Client: The target is a cupin type-2 domain-containing protein.

Target sequence: MPTDLSSHYIFLDASGHAATVKGGDAFWSLPRDALEPYGHGWLLSEYSFSADWPQWEMHPQADEIVRLMSGTAELQLEWPTGIQSVRLEAGNAYVIPKGAWHTVKVIEPCRMLHVTLGAGTQHRPL

Starting minibinder: HERTNAQLAPLLEDFGGVYELFTPLQAKEKLAELKAAGVKPKNIAAAKIRNKHGKLRVAIAVR

Folding the sequences together gives this model.
């Protein structure tokens, strides 16, 4: 059966093995020891959101790929030199560099694909 | 109680302004881990906030 990334995630481990896991609250509510291995490979997940992200987020281990599946957004990356704004339309993908603080402002309600190596993810207030 | 970003920022100023997000259960596990490692309560900041998907989470910072 094909995978719907809004309800089931795909995890690609370091050896190239891919597995489908139940997503959403069932996934993120796992105990830390059960969830922790999923931070050490590439997690393909999809989320819907209609409000600006309330935090800056940073993934210290690897680049992240995002693809906006629907809606319109402004991806903001914070650099020592200032804020870089990237307009995302439906169908657009962007590579968020390793270590880059980023957030998303919503222009039209979004559904976004994430390809994330999530170990060590940190957050900061806006 | 749930905090907004504007309310969270001052609470984290002495903690470097950076935190991790947990579900409530995961936060209990993290806090127990910190206690077992000898981290004093005054060196832990915790607050309830919403994540980017609107879900209630616990922000935890350690100094």
């Amino acid at each position: 059966m094909p995978t719907d990334l809004s309800s089931h995630y795909i995890f690609l481990d370091a050896s190239g093995h891919a597995a489908t896991v139940k997503g959403g609250d069932a996934f993120w509510s796992l105990p830390r020891d059960a969830l922790e291995p999923y931070g050490h490979g590439w997690l393909l997940s999809e989320y819907s959101f209609s409000a600006d992200w309330p935090q800056w987020e940073m993934h210290p281990q690897a680049d992240e790929i995002v693809r906006l599946m629907s809606g319109t957004a402004e991806l903001q990356l914070e650099w020592p030199t200032g804020i870089q704004s990237v307009r995302l339309e439906a169908g657009n993908a962007y590579v968020i560099p390793k270590g880059a603080w980023h957030t998303v402002k919503v222009i039209e309600p979004c559904r976004m694909l994430h390809v994330t190596l999530g170990a060590g993810t940190q957050h900061r207030p806006l | 109680h749930e905090r907004t970003n504007a309310q969270l920022a001052p609470l984290l100023e002495d903690f470097g302004g950076v935190y991790e997000l947990f579900t409530p259960l995961q936060a209990k596990e993290k806090l127990a881990e910190l206690k077992a490692a000898g981290v004093k309560p005054k060196n832990i900041a915790a607050a309830k906030i919403r994540n980017k998907h609107g879900k209630l989470r616990v922000a935890i910072a350690v100094r």

Consultant: Every structure and outcome here comes from computation, not from measurement.

Client: Is binding impaired by the binder edits Lys30Glu/Lys52Ile?

Consultant: Yes, it's predicted to be severely impaired, so the start remains our baseline. Binder Lys30 lies against target Arg32 despite their like charges, while Lys52 rests on target Trp53 and forms a salt bridge with Glu57. The edited binder can't be placed reliably, so there are no new contacts to tell the edits apart.

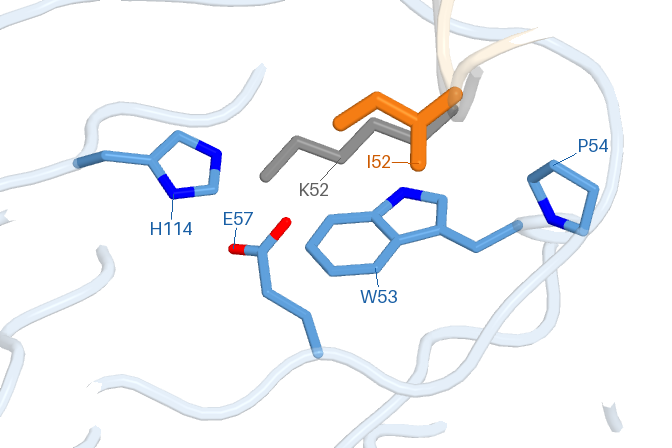
Lys52Ile is shown with the old side chain gray, the new one orange, and target Trp53, Pro54 and Glu57 blue. Throughout, dashed lines are the polar contacts of just the one model drawn; some don't hold up in repeat predictions, and the text doesn't count them.

Client: How does Thr23Tyr change binding?

Consultant: It leaves predicted binding about as is, and isn't kept. The loop threonine only grazes target Trp28 and Ser29. Tyrosine lies against both and hydrogen-bonds to target Asp25, but binder Lys55 loses its salt bridge to that aspartate, and binder Phe22 leaves target Arg32. The gains and losses may cancel.

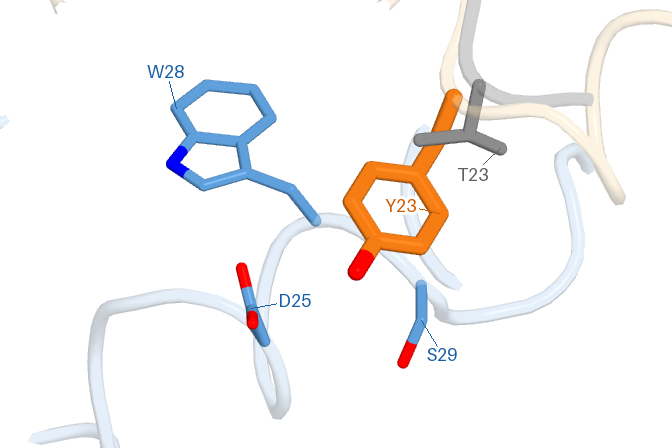
Thr23Tyr is shown with target Asp25, Trp28 and Ser29.

Client: What's the verdict on Glu29Met/Glu33Trp?

Consultant: Unfavourable, with weaker predicted binding. In the binder's second helix, Glu29 touches target Pro31 and hydrogen-bonds to the backbone of target Arg32, while Glu33 pairs with that arginine's charge. Neither replacement keeps a stable contact, and binder Gln26 and Lys30 stop resting on the arginine too. This patch probably prefers acidic partners to hydrophobic bulk.

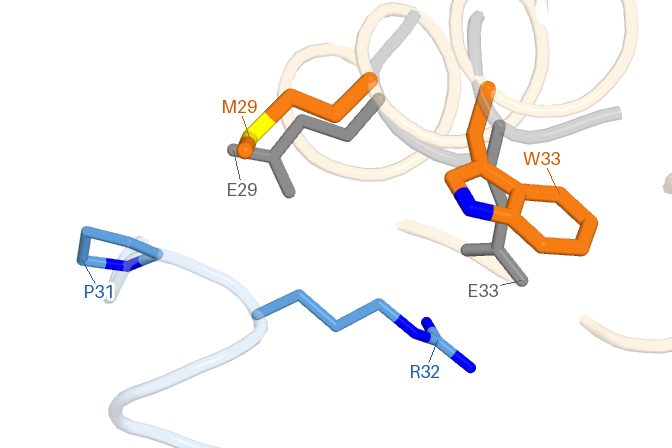
Glu29Met/Glu33Trp is shown with target Pro31 and Arg32.

Client: Does the Val18Leu variant hold onto the target as well as before?

Consultant: Yes, about as well in the predictions, so valine stays. From its loop it touches target Trp101, Gln122 and Arg124. The longer leucine loses Gln122, while binder Asn5 and Thr23 gain contacts with target Leu126 and Trp28, respectively. Either hydrophobic side chain seems to fit.

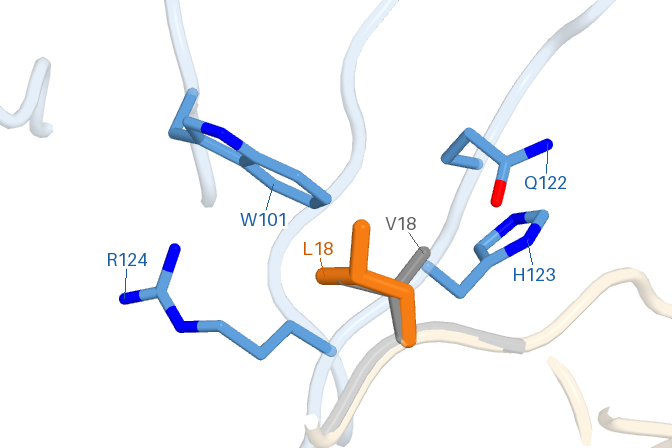
Val18Leu is shown with target Trp101, Gln122 and Arg124.

Client: Is His1Lys/Asn51Asp bad news for binding?

Consultant: No, good news: predicted binding rises, and this becomes the baseline. Binder position 1 has no lasting target contact either way, and position 51, in the second strand, only brushes target Pro54 and Gln55 before and after. The contacts don't explain the gain, and neither edit can take sole credit.

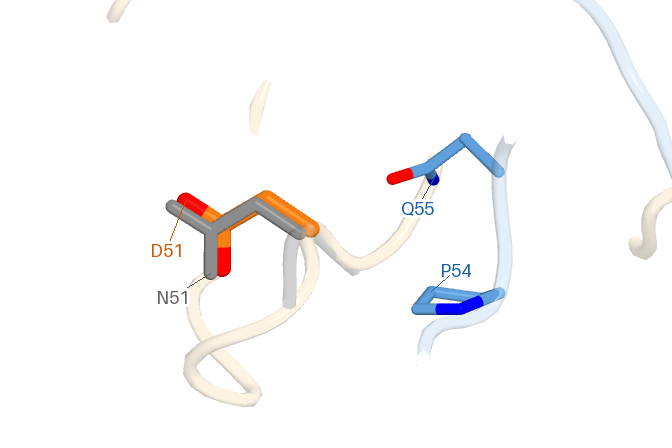
Asn51Asp is shown with target Pro54 and Gln55.

Client: Does binding rise after Thr23Phe/Arg50Ile?

Consultant: No, it's predicted to fall. Binder Phe23 settles against target Trp28, and position 50, in the second strand, keeps its backbone hydrogen bond to target Gln55. No lost contact accounts for the drop. Since an aromatic ring was tolerated at 23, I suspect the loss of arginine, but this round doesn't isolate it.

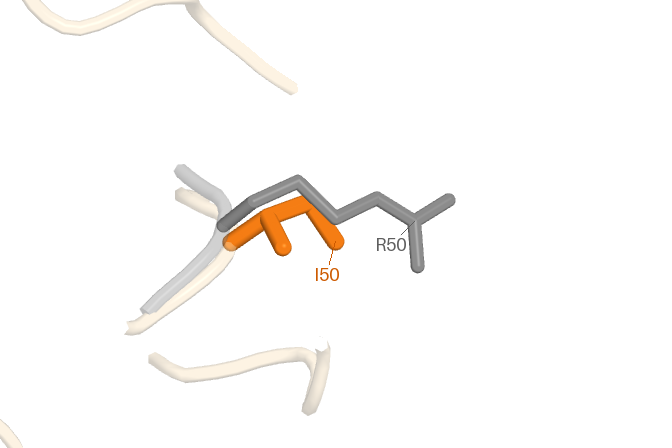
Arg50Ile is shown, with no target residue near enough to draw.

Client: Is binding impaired by Asn5Ser?

Consultant: Not at all; it's predicted to be enhanced, and serine joins the baseline. In the binder's first helix, Asn5 hydrogen-bonds to the backbone of target Pro54. Serine instead bonds to the backbone of target Leu126 and nestles against that residue. A shorter polar side chain may fit better beside the end of the target chain.

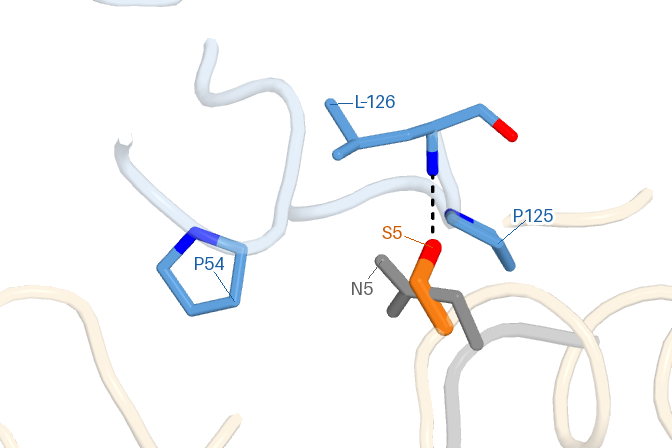
Asn5Ser is shown with target Pro54, Pro125 and Leu126.

Client: How does Tyr19Ser/Glu29Tyr change binding?

Consultant: It sharply erodes predicted binding. Tyr19, in the binder's first strand, pairs backbone to backbone with target His123 and lies across His123, Arg124 and Pro125. Serine keeps only the backbone bond. Tyr29 loses the glutamate's hold on target Arg32, and binder Lys30 and Glu33 let go of it as well. Two patches suffer, so either edit could be responsible.

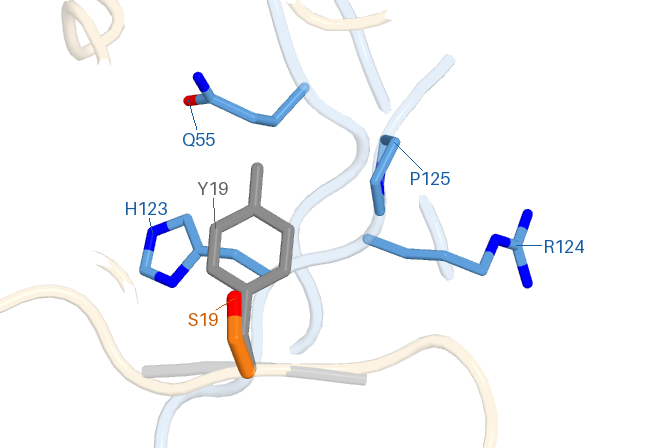
Tyr19Ser is shown with target His123, Arg124 and Pro125.

Client: What's the verdict on Glu20Tyr?

Consultant: Neutral. Predicted binding is essentially unchanged, and the baseline stands. The first-strand glutamate skims target Thr121 and His123, whereas tyrosine lies against target Thr121 and Gln122 and hydrogen-bonds to the latter. Binder Phe22 loses target Arg32, which may offset that.

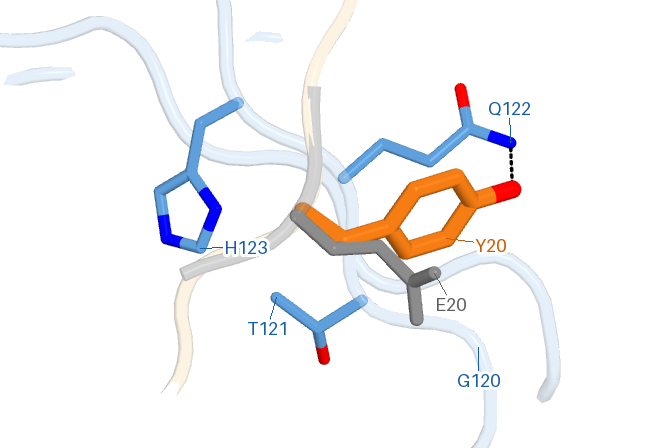
Glu20Tyr is shown with target Thr121, Gln122 and His123.

Client: With Lys52Ile alone, does the binder hold on as well as before?

Consultant: No, it's predicted to hold on far less well. Isoleucine in this loop still touches target Trp53 and adds Pro54, but it can't form the salt bridge to target Glu57. Lysine offers both a hydrocarbon stem and a charged tip, and extra hydrophobic contact apparently can't replace the charge. This edit could also account for much of the first round's loss.

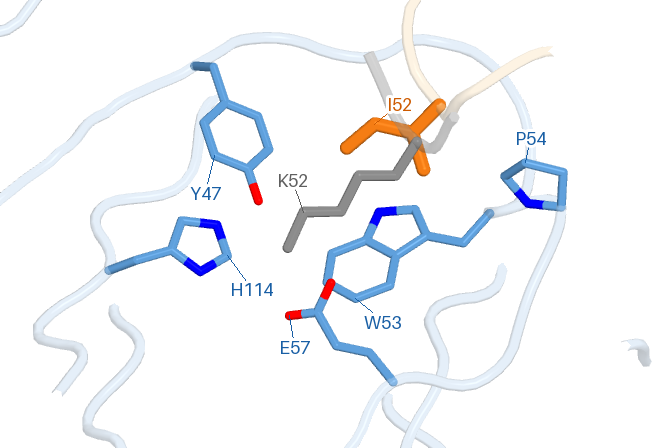
Lys52Ile is shown with target Trp53, Pro54 and Glu57.

Client: Is Thr23Gln/His53Leu bad news for binding?

Consultant: No, the prediction is neutral, and neither edit is kept. Binder Gln23 makes fuller contact with target Trp28. Binder Leu53, also in a loop, preserves histidine's contact with target Tyr47 and adds Phe49. Leucine is a plausible neighbour for those rings, yet the pair brings no clear benefit.

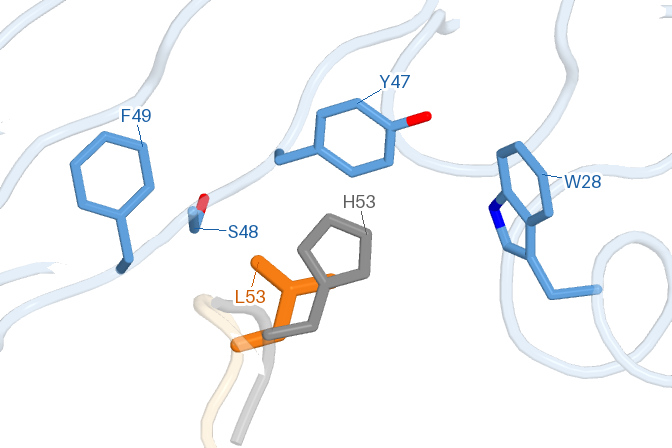
His53Leu is shown with target Tyr47 and Phe49.

Client: Does binding rise after Ala9Leu/Lys30Phe?

Consultant: No, computed binding falls. Leu9, in the binder's first helix, touches target Pro125 as alanine did. Phe30 stays against target Arg32 without the like charge, and binder Tyr19 gains target Gln55. These contacts don't explain the loss, but removing an apparent repulsion evidently doesn't guarantee a better design.

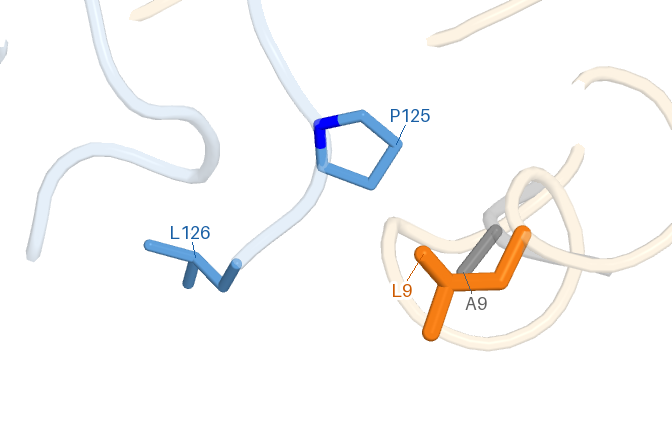
Ala9Leu is shown with target Pro125 and Leu126.

Client: Is binding impaired by Ser5Arg/Tyr19Phe?

Consultant: Yes, the prediction is that it's impaired. Binder Phe19 retains tyrosine's contacts and adds target Gln55. Arg5 still touches target Leu126 but loses serine's hydrogen bond, and binder Leu8 and Leu12 come off target Pro125. The long arginine may displace the first helix, though I can't rule out a cost from losing tyrosine's hydroxyl.

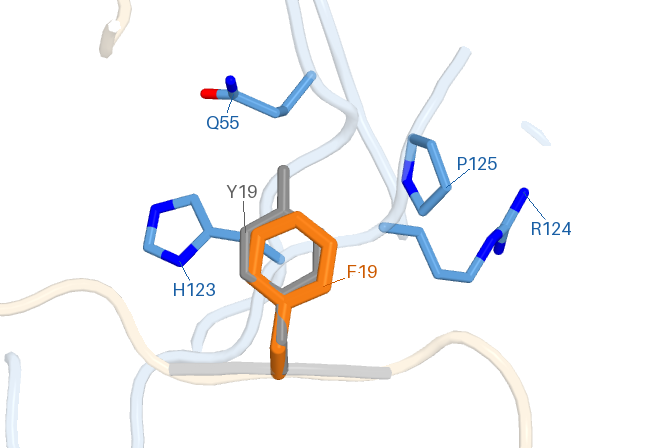
Tyr19Phe is shown with target Gln55, His123, Arg124 and Pro125.

Client: How does Tyr19Ala change binding?

Consultant: It greatly erodes modelled binding. The backbone bond to target His123 survives, but a methyl group can't cover His123, Arg124 and Pro125 as the ring does, and binder Val18 loses target Gln122. This single edit suggests that strand pairing needs the support of a broad side chain here.

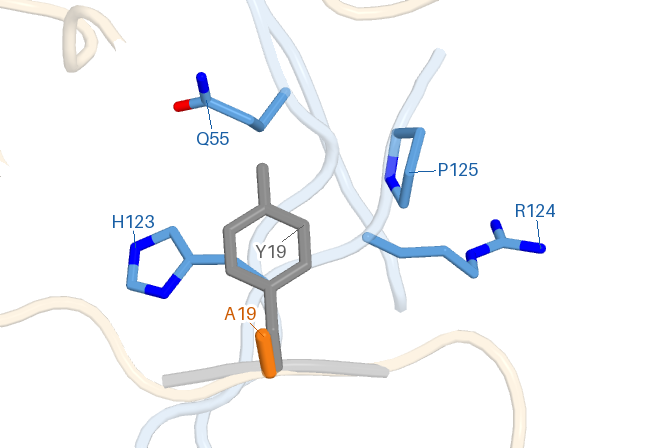
Tyr19Ala is shown with target His123, Arg124 and Pro125.

Client: What's the verdict on Thr23Asp?

Consultant: Neutral, with predicted binding much the same, so threonine stays. Aspartate leans on target Ser29, while binder Phe22 loses target Arg32. With both an acid and an aromatic tolerated, this loop position looks peripheral.

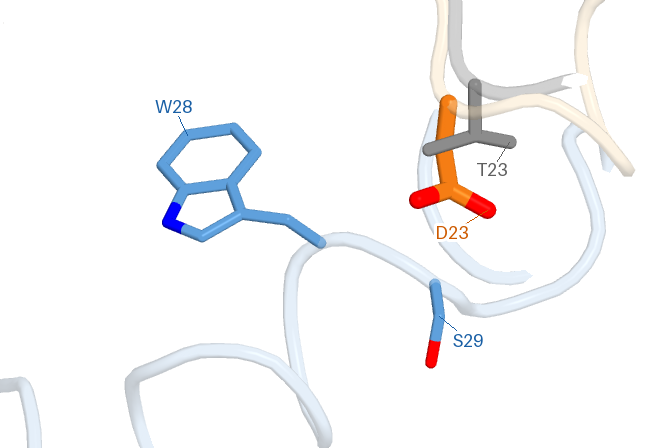
Thr23Asp is shown with target Trp28 and Ser29.

Client: Does the Glu20Asp/Lys52Met variant hold on as well as the baseline?

Consultant: No, its predicted hold is far weaker. Binder position 20 remains at the fringe of target Thr121 and His123. Met52 touches target Tyr47 and Trp53 but lacks the salt bridge to Glu57. Binder Arg50 also loses its backbone bond to target Gln55, and Val18 its contact with target Gln122. Methionine resembles an uncharged lysine, so the missing charge is again the likely cause, although two edits are involved.

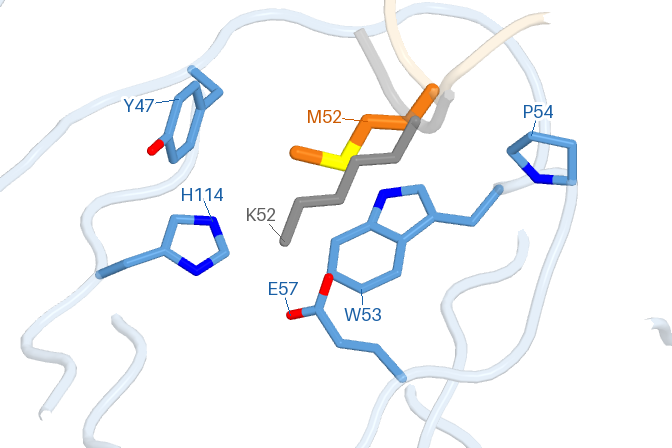
Lys52Met is shown with target Tyr47, Trp53 and Glu57.

Client: Is His53Pro bad news for binding?

Consultant: Yes, predicted binding suffers badly. Histidine rests against target Tyr47, which proline scarcely reaches, and binder Val18 loses target Gln122 and Arg124. Leucine was tolerated here in a paired edit, so proline's constrained backbone may be bending the loop and shifting the binder.

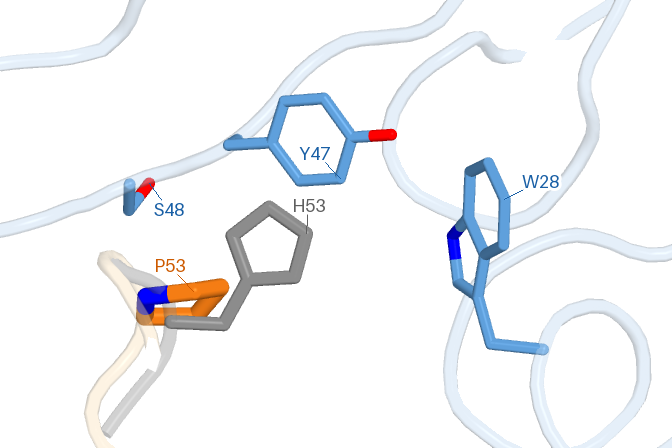
His53Pro is shown with target Trp28, Tyr47 and Ser48.

Client: Does binding rise after Arg3Tyr/Ile49Thr?

Consultant: Yes, it's predicted to rise, and both edits enter the baseline. Binder position 3, near the chain's start, makes no stable target contact with either side chain. In the second strand, Ile49 grazes target Gln55, and threonine has no lasting contact at all. The contacts leave this gain unexplained.

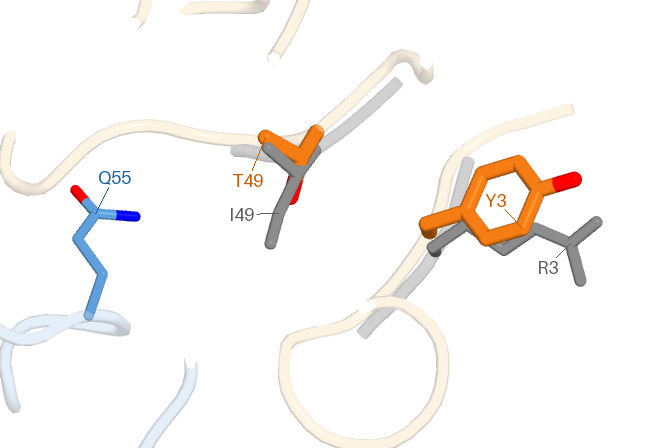
Arg3Tyr/Ile49Thr is shown with target Gln55.

Client: Which design is best overall?

Consultant: The one carrying His1Lys/Arg3Tyr/Asn5Ser/Ile49Thr/Asn51Asp. It's predicted to bind far better than the start, with a confidently modelled interface in which binder Ser5 hydrogen-bonds to the backbones of both target Pro54 and Leu126.

Final sequence: KEYTSAQLAPLLEDFGGVYELFTPLQAKEKLAELKAAGVKPKNIAAAKTRDKHGKLRVAIAVR

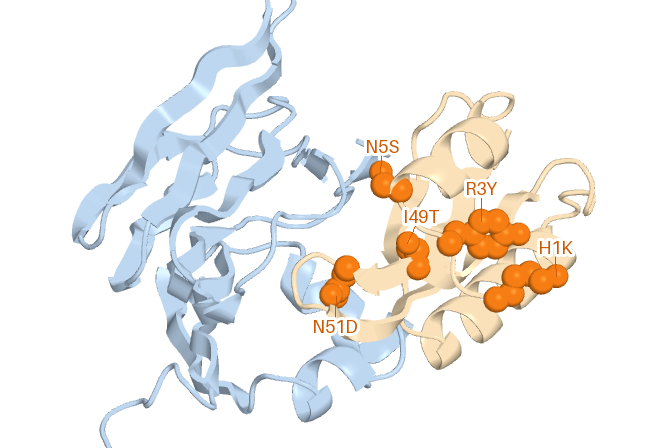
The final complex is shown with the target pale blue, the binder pale orange, and side chains that differ from the start as orange spheres.

Client: So what does this target want from a binder?

Consultant: The predictions most clearly favour lysine at binder position 52, reaching target Trp53 and Glu57, and an aromatic ring at 19, covering target His123 to Pro125. They also favour a small hydrogen-bonding residue at 5, beside target Leu126. Paired edits suggest keeping the glutamates at 29 and 33 around target Arg32, along with binder Ala9, Lys30 and Arg50. Valine or leucine suits 18, and histidine or apparently leucine suits 53. The edits at 1, 3, 49 and 51 are favoured as pairs, for unclear reasons.

By these predictions, avoid a hydrophobic replacement at 52, a small side chain at 19 and proline at 53, and expect little from extra contacts at 20 or 23.